# Reading a minibinder interface on a v-SNARE N-terminal domain

The starting design is a helical minibinder of 74 residues that lies against the helices of its target, a vesicle transport v-SNARE N-terminal domain-containing protein from Gammaproteobacteria. All structures and binding effects here are computed, and none has been measured.

Target sequence: MSSEERKAFIERLKSRLDELDERIDEYESHAREAGSKAREEYHERLAEMRGRRKDLANKLDELRGAGEVQWKKLKREAEHTWDALQHSFNYFKSHFK

Starting binder: SFSDEEIFRNLKPSEHDLLLALVAESGDFDAYERMKGQSPQQAFLSLLAWGRQSPEKAAVAEKFKRAVRIRLAQ

Here is the predicted structure of the unmutated complex.
């Protein structure tokens, strides 16, 4: 990838992290309002989302320091982490009123 | 608790998303892409077969089934 393409990917990833923070805050609000059994499931999924958010932030740091050889693997991992987060959000969105 | 057949009959479209999230997290992206193109019911059957391939994959399948059982018990 070119230097310009790598910069663009990093900027998109930063934007995705900001969006993710907003979605996590939304989930926290719904977790507080949930019934006892649903609350446990929300807390478990919320903890997983926070872990994946941390993983994505770590990938951003790695990408900033990565050489050309490492970039393909790190980019793929970041994309798959984002895909998993999008599926998790879609799942929980079905439980919002 | 709910059997695999009861889970199958009562799957919601949103649970297809949970299934896909869990399979993607496992790192088996070929399985993820295959199950993404299936219906929720077809993906669940695929998940069960996939889960028999290793103890690690079985744990993923059980995590999914547990989440659906929690919903069904509500």
């Amino acid at each position: 990838m070119s230097s310009e393409e790598r910069k663009a990917f990093i900027e998109r990833l930063k934007s995705r992290l900001d969006e993710l923070d907003e979605r996590i805050d939304e989930y926290e609000s719904h977790a507080r309002e949930a019934g006892s059994k649903a609350r446990e499931e929300y807390h478990e999924r919320l903890a997983e989302m926070r872990g994946r958010r941390k993983d994505l932030a770590n990938k951003l740091d790695e990408l900033r320091g990565a050489g050309e050889v490492q970039w393909k693997k790190l980019k793929r991992e970041a994309e798959h982490t984002w895909d998993a987060l999008q599926h998790s959000f879609n799942y929980f969105k079905s439980h919002f009123k | 608790s709910f059997s695999d057949e009861e889970i199958f009959r009562n799957l919601k479209p949103s649970e297809h998303d949970l299934l896909l999230a869990l399979v993607a997290e496992s790192g088996d992206f070929d399985a993820y892409e295959r199950m993404k193109g299936q219906s929720p019911q077809q993906a669940f059957l695929s998940l069960l077969a996939w889960g028999r391939q290793s103890p690690e994959k079985a744990a993923v399948a059980e995590k999914f089934k547990r989440a659906v059982r929690i919903r069904l018990a509500q």

On the binder's second helix, Ser14, Asp17, Leu18, Leu20 and Ala21 cover the target patch formed by His87, Asn90, Tyr91 and Ser94, while Glu25 pairs with target Arg52. From the third helix, Phe29 rests on target His80 and Tyr32 hydrogen-bonds to target His87. The fifth helix adds salt bridges, from Lys63 to target Glu48 and from Arg66 to target Glu44.

Each round edits the binder and compares it with the reference, meaning the best design so far.

## Round 1

In terms of binding the target, changing glutamate 15 to asparagine, glutamate 25 to serine and lysine 63 to tyrosine presumably makes the binder far inferior to the reference. No reliable pose emerges. Glu15 only grazes target Tyr91, but Glu25 and Lys63 form salt bridges with target Arg52 and Glu48. Neutral replacements cannot keep those pairs, which may cost more than is saved by removing nearby like-charge repulsion.

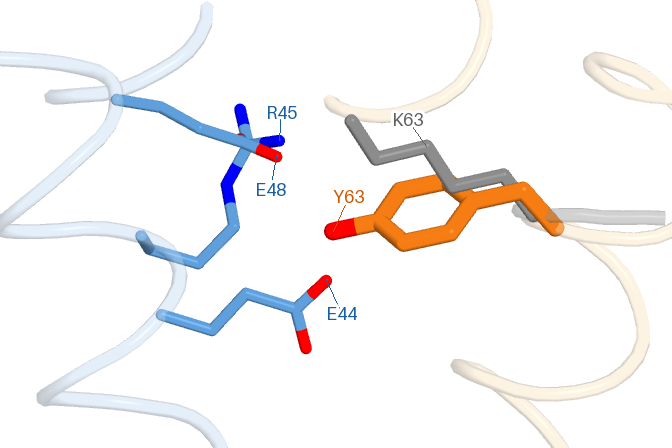
Lysine 63 to tyrosine, overlaid on the earlier pose, with the old side chain gray, the new one orange and target Glu44, Arg45 and Glu48 blue. Here and below, any dashes link polar atoms that lie close in one sampled model; the text follows the consensus of the predictions, so the two can differ.

## Round 2

If we introduce aspartate 17 to glutamine and leucine 18 to isoleucine, what we see is much looser predicted binding, with no dependable placement on the target. In the reference, Asp17 hydrogen-bonds to target His87 and nestles against Asn90 and Tyr91, and Leu18 also leans on Tyr91. Glutamine is longer and isoleucine branches closer to the backbone, so either could upset a close fit.

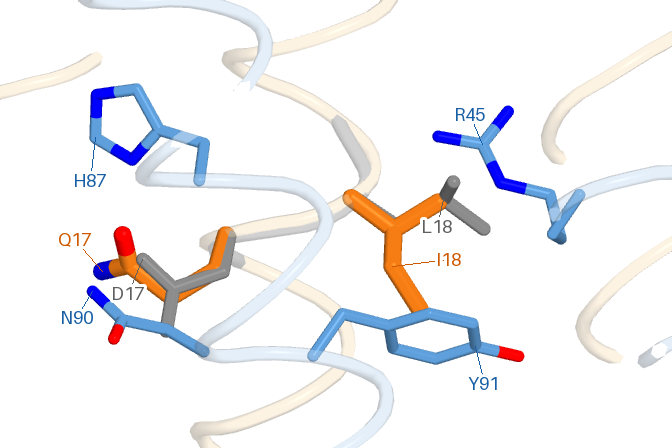
Aspartate 17 to glutamine and leucine 18 to isoleucine, overlaid on the earlier pose beside target His87, Asn90 and Tyr91.

## Round 3

The phenylalanine 29 to tryptophan substitution enhances predicted affinity for the target. Both rings lie against target His80, but the indole is broader and plausibly covers it better. The backbone of binder Ala21 also gains a hydrogen bond to target Arg52. Trp29 goes into the new reference.

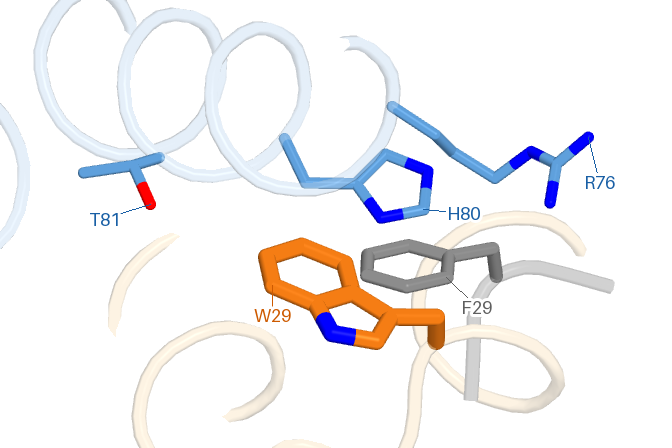
Phenylalanine 29 to tryptophan, near target Arg76, His80 and Thr81.

## Round 4

For target binding, changing glutamate 33 to aspartate and lysine 63 to arginine presumably makes the binder superior to the reference. Glu33 hardly reaches target His80, whereas the shorter Asp33 hydrogen-bonds to it. Arg63 pairs with target Glu44 in place of Glu48, though it remains near the positive Arg45.

The binder's Ala21 loses its backbone bond, but Glu25 gains a salt bridge to target Arg45, Trp29 reaches target Ala84, and Tyr32 bonds to target Asp83. The benefit may come from this whole rearrangement, and both edits carry forward.

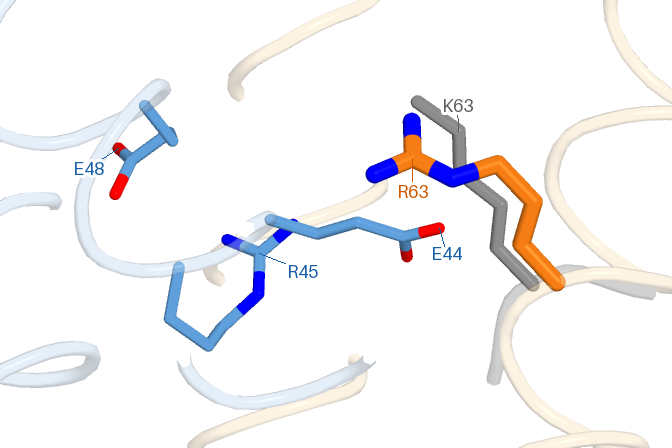
Lysine 63 to arginine, beside target Glu44, Arg45 and Glu48.

## Round 5

With aspartate 17 to valine and leucine 18 to methionine, what we should expect is far looser binding. The complex has no convincing pose. Valine cannot supply the hydrogen bond to target His87, and flexible methionine may be a poor stand-in for Leu18, which now sits against target Arg45 and Tyr91. The two effects cannot be separated.

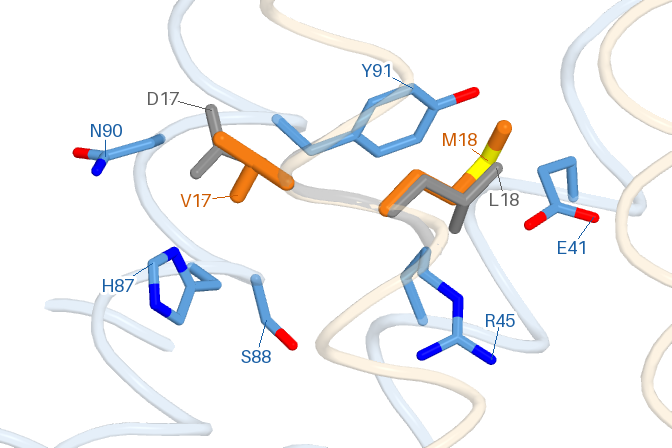
Aspartate 17 to valine and leucine 18 to methionine, overlaid on the earlier pose near target Arg45, His87, Asn90 and Tyr91.

## Round 6

Substituting aspartate 17 to glutamine and isoleucine 70 to tryptophan reduces predicted affinity. Locally, things look fine: Gln17 keeps the bond to target His87 and adds one to Asn90, and Trp70 lies against target Lys37, which isoleucine only brushes.

However, binder Trp29 and Tyr32 both leave target Ala84, and Tyr32 loses its bond to Asp83. The larger side chains may shift the binder enough to loosen its third helix.

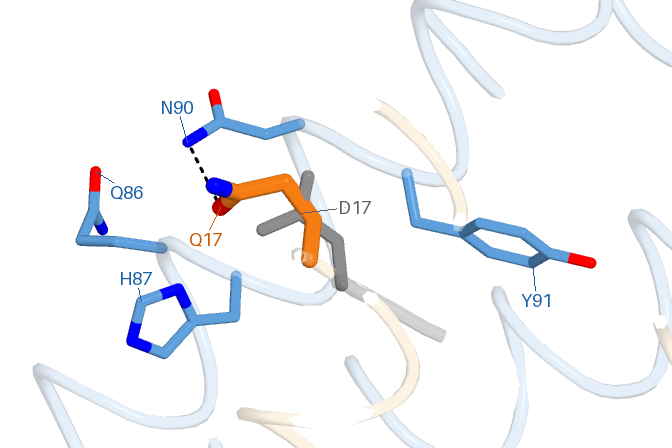
Aspartate 17 to glutamine, among target Gln86, His87, Asn90 and Tyr91.

## Round 7

As far as binding goes, tryptophan 29 to tyrosine, methionine 35 to phenylalanine and glutamine 74 to tyrosine presumably leave the binder inferior to the reference. The smaller Tyr29 keeps target His80 but loses Ala84. Position 35 has no lasting target contact either way, and Tyr74, at the binder's tail, settles against target Lys37.

Binder Tyr32 gains contact with target His80 but gives up Asp83 and Ala84, and the backbone of binder Ala24 loses a bond to target Arg52. As in round 6, a peripheral gain seems not to repay central losses.

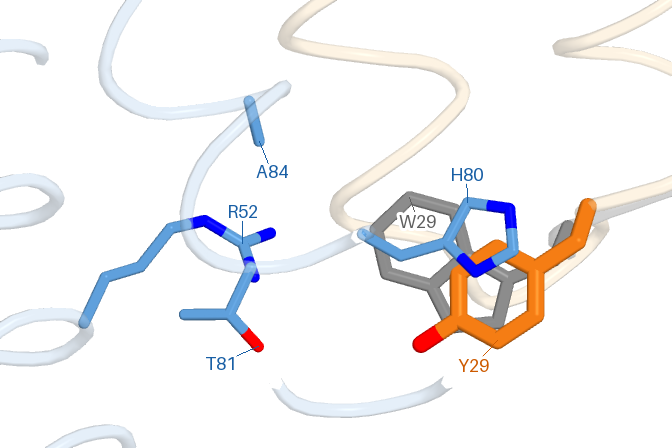
Tryptophan 29 to tyrosine, with target Arg52, His80, Thr81 and Ala84.

## Round 8

If we combine alanine 24 to methionine, tryptophan 29 to tyrosine and glutamine 74 to tyrosine, the prediction is much looser binding. Met24 reaches target His80 and Ala84, but the backbone bond from this position to target Arg52 disappears. Tyr29 again keeps only His80, and Tyr74 again meets target Lys37.

Binder Tyr32 loses target Asp83 and Ala84, and binder Glu25 moves off target Glu48. The lost hydrogen bonds may contribute, though they do not explain why the drop exceeds that of round 7.

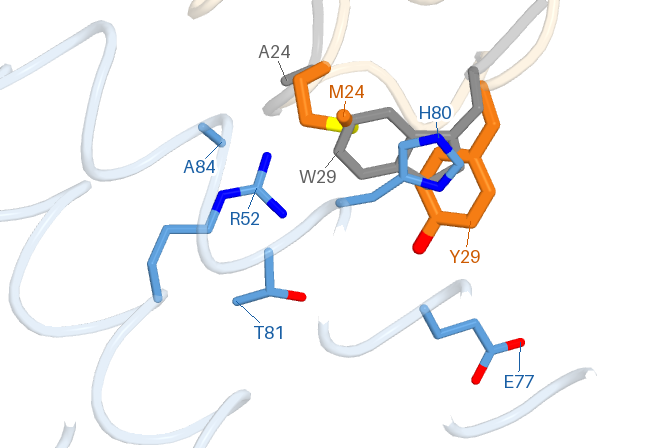
Tryptophan 29 to tyrosine and alanine 24 to methionine, near target Arg52, His80 and Ala84.

## Round 9

The leucine 20 to tyrosine, alanine 24 to methionine and tryptophan 29 to tyrosine substitutions together enhance predicted affinity. Tyr20 takes over leucine's place against target His87. Met24 now keeps the backbone bond to target Arg52 while spreading over His80, Asp83 and Ala84. Tyr29 leaves Ala84 but stays on His80 and bonds to Arg52. Binder Tyr32 likewise trades Ala84 for contact with His80 and Asp83.

Round 8 differs only in having Leu20 and Tyr74, so the value of Met24 and Tyr29 appears to depend on context. Adding Tyr20, keeping Gln74 or both could be responsible. All three edits join the reference.

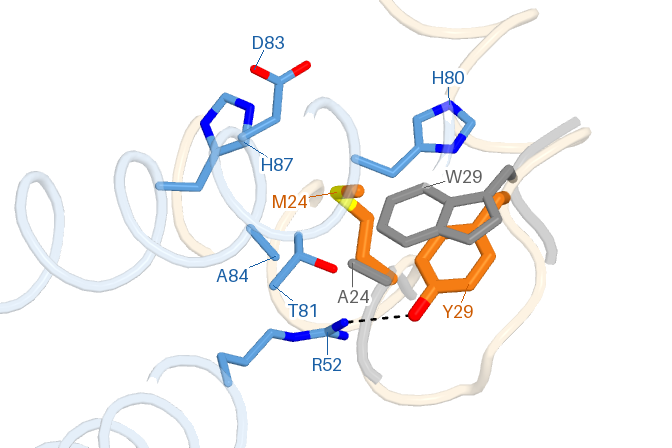
Alanine 24 to methionine and tryptophan 29 to tyrosine, with target Arg52, His80, Asp83 and Ala84.

## Round 10

In terms of binding, serine 26 to alanine, lysine 65 to arginine and arginine 69 to tyrosine presumably put the binder on par with the reference. None of these positions holds a steady target contact before or after, which probably explains the tolerance. Binder Met24 additionally touches target His87, to no clear benefit, and the edits are not kept.

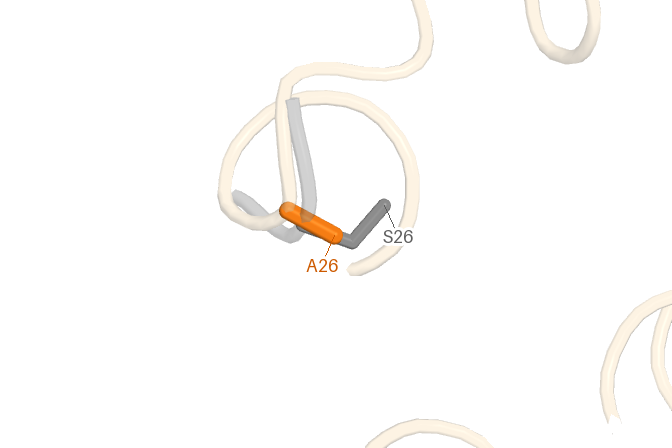
Serine 26 to alanine, with no target residue close enough to draw.

## Round 11

If we introduce leucine 45 to arginine, what we see is steady predicted binding. This position is on the binder's fourth helix, and neither side chain engages the target, so the new charge apparently has nothing there to attract or repel. The reference stays as it is.

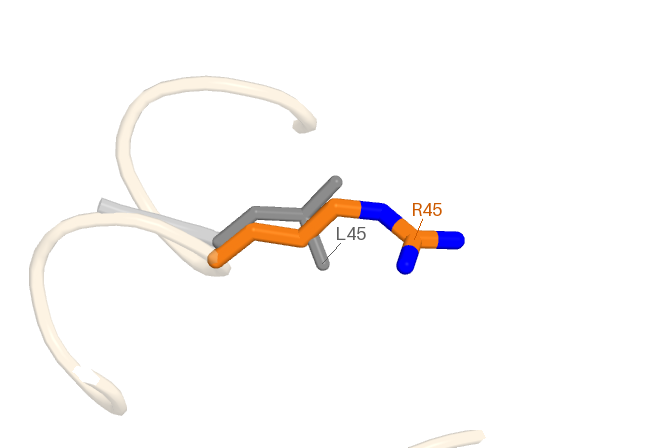
Leucine 45 to arginine in the binder, with no target residue near enough to show.

## Round 12

Substituting serine 14 to aspartate, aspartate 33 to glutamate and alanine 59 to arginine reduces predicted affinity. Asp14 still bonds to target Ser94 and lies against it, but loses serine's contact with Tyr91. Glu33 keeps the hydrogen bond to target His80 without aspartate's close packing. Position 59 remains out of contact.

Binder Ile70 picks up target Lys37, while Tyr32 loses its contact with His80 and its bond to Asp83. The shorter residues at 14 and 33 may simply allow closer seating.

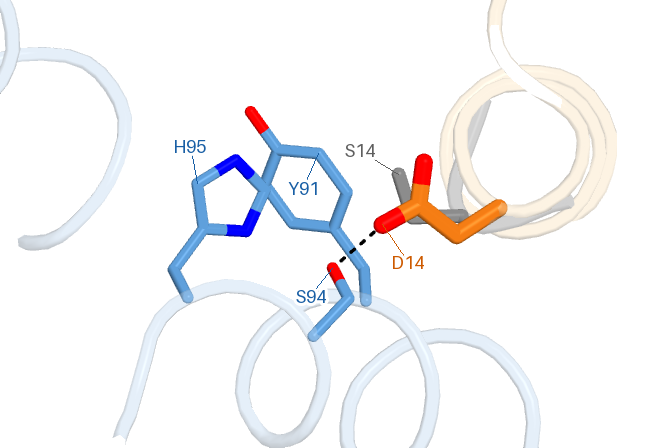
Serine 14 to aspartate, beside target Tyr91, Ser94 and His95.

## Round 13

For target binding, aspartate 17 to glutamate, alanine 21 to proline and methionine 24 to glutamine presumably make the binder far inferior to the reference. Glu17 preserves aspartate's contacts, including bonds to target His87 and Asn90. Pro21, like alanine, only skims the target, but proline lacks the backbone NH that a helix needs. Gln24 still bonds to target Arg52 and touches His80 and Ala84, but loses Asp83.

Binder Tyr29 gains target Glu77, and Tyr32 abandons target His87 for a bond to the Ala84 backbone. A distorted second helix is a plausible cause, although proline is not tested alone.

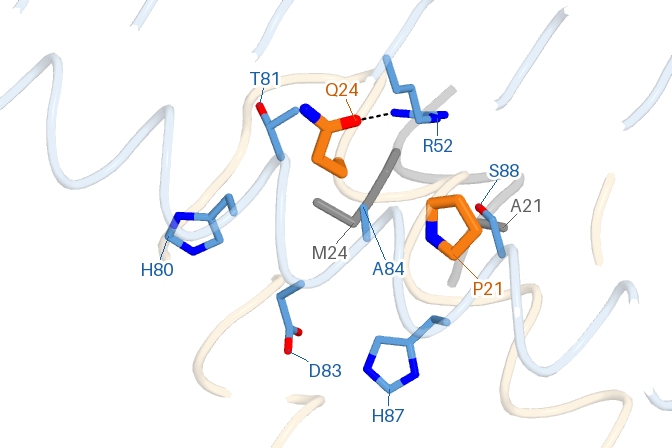
Methionine 24 to glutamine and alanine 21 to proline, near target Arg52, His80, Asp83, Ala84 and His87.

## Round 14

With aspartate 17 to glycine, tyrosine 32 to isoleucine and arginine 66 to proline, we should expect much looser binding. No trustworthy pose remains. Glycine and isoleucine remove side chains that hydrogen-bond to target His87, along with Tyr32's ring contacts and its bond to Asp83. Arg66 by now only grazes target Glu40, but proline could disrupt the binder's fifth helix.

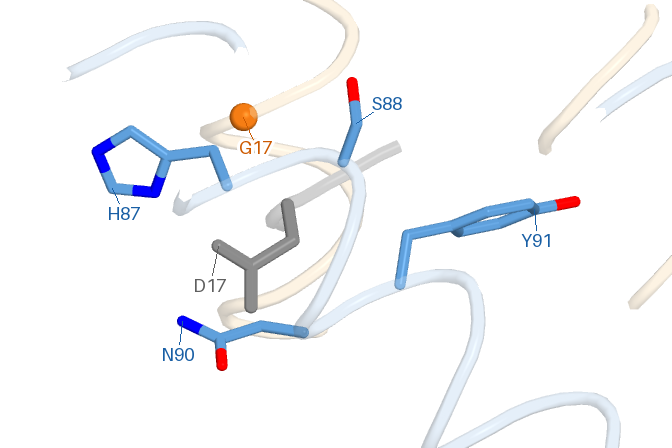
Aspartate 17 to glycine, near target His87, Ser88, Asn90 and Tyr91.

## Round 15

The aspartate 17 to asparagine, lysine 57 to arginine and lysine 65 to arginine substitutions enhance predicted affinity. Asn17 keeps the bond to target His87 and the packing against His87, Asn90 and Tyr91, while dropping the bond to Asn90. Neither arginine makes a lasting target contact.

The contacts alone do not explain the gain. Asparagine keeps aspartate's size without its charge, which might make it cheaper to bury, but the arginines could also help indirectly. All three carry forward.

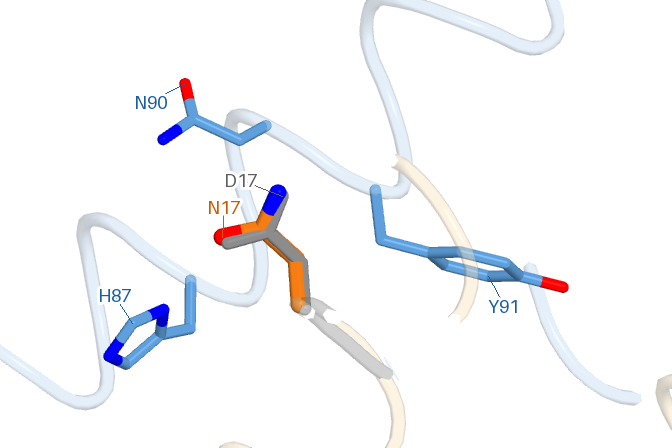
Aspartate 17 to asparagine, against target His87, Asn90 and Tyr91.

## Round 16

In terms of binding the target, serine 14 to aspartate, leucine 18 to valine and tyrosine 32 to phenylalanine presumably make the binder far inferior to the reference. It finds no reliable pose. Ser14 and Leu18 both rest on target Tyr91, with Leu18 also reaching Glu41, and a charged aspartate and a shorter valine may weaken that cover. Phenylalanine keeps the ring at position 32 but lacks the hydroxyl that bonds to target Asp83 and His87.

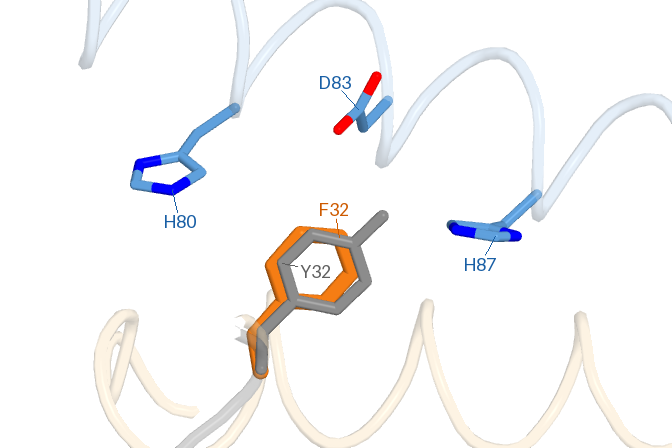
Tyrosine 32 to phenylalanine, overlaid on the earlier pose beside target His80, Asp83 and His87.

## The best design and what the target wants

The best design comes from round 15 and is predicted to bind far better than the start. It carries Asn17, Tyr20, Met24, Tyr29, Asp33, Arg57, Arg63 and Arg65.

Final binder: SFSDEEIFRNLKPSEHNLLYALVMESGDYDAYDRMKGQSPQQAFLSLLAWGRQSPERAAVAERFRRAVRIRLAQ

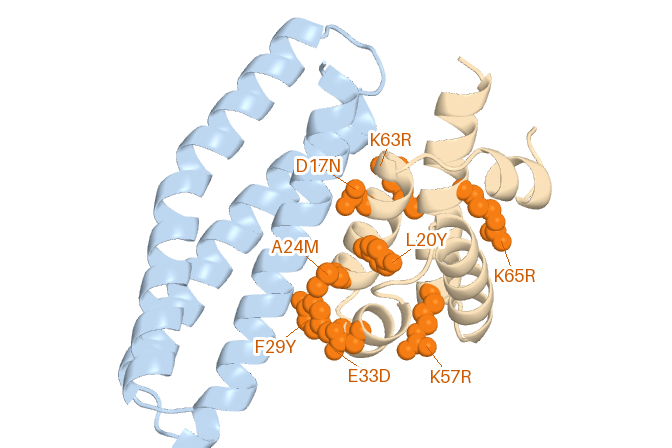
The whole final complex, with the target pale blue, the binder pale orange and side chains that differ from the start as orange spheres.

The predictions favor close coverage of the target helix running from His80 to Tyr91. At the Tyr91 end, they favor a small Ser14, leucine at 18 and a short polar residue at 17 that bonds to His87, with asparagine in the best design. Toward His80, they favor Tyr20, Met24 and an aromatic residue at 29 as a set, with Tyr29 and the Met24 backbone holding target Arg52. Binder Tyr32 looks central: its hydroxyl links target Asp83 and His87, and one of those links is missing in every weaker variant that retains a pose.

Around this core, the models favor complementary charges. Binder Glu25 pairs with target Arg45, Asp30 and Asp33 with Arg76, Lys36 with Asp83, and Arg63 with Glu41 and Glu44. The short Asp33 also bonds to target His80.

The predictions argue against longer or nonpolar residues at 17, replacing Leu18 or Tyr32, aspartate at 14, neutralizing 25 and 63, helical prolines, and large aromatics reaching for target Lys37. Each of these appears only alongside other edits, so they are cautions about combinations more than verdicts on single residues.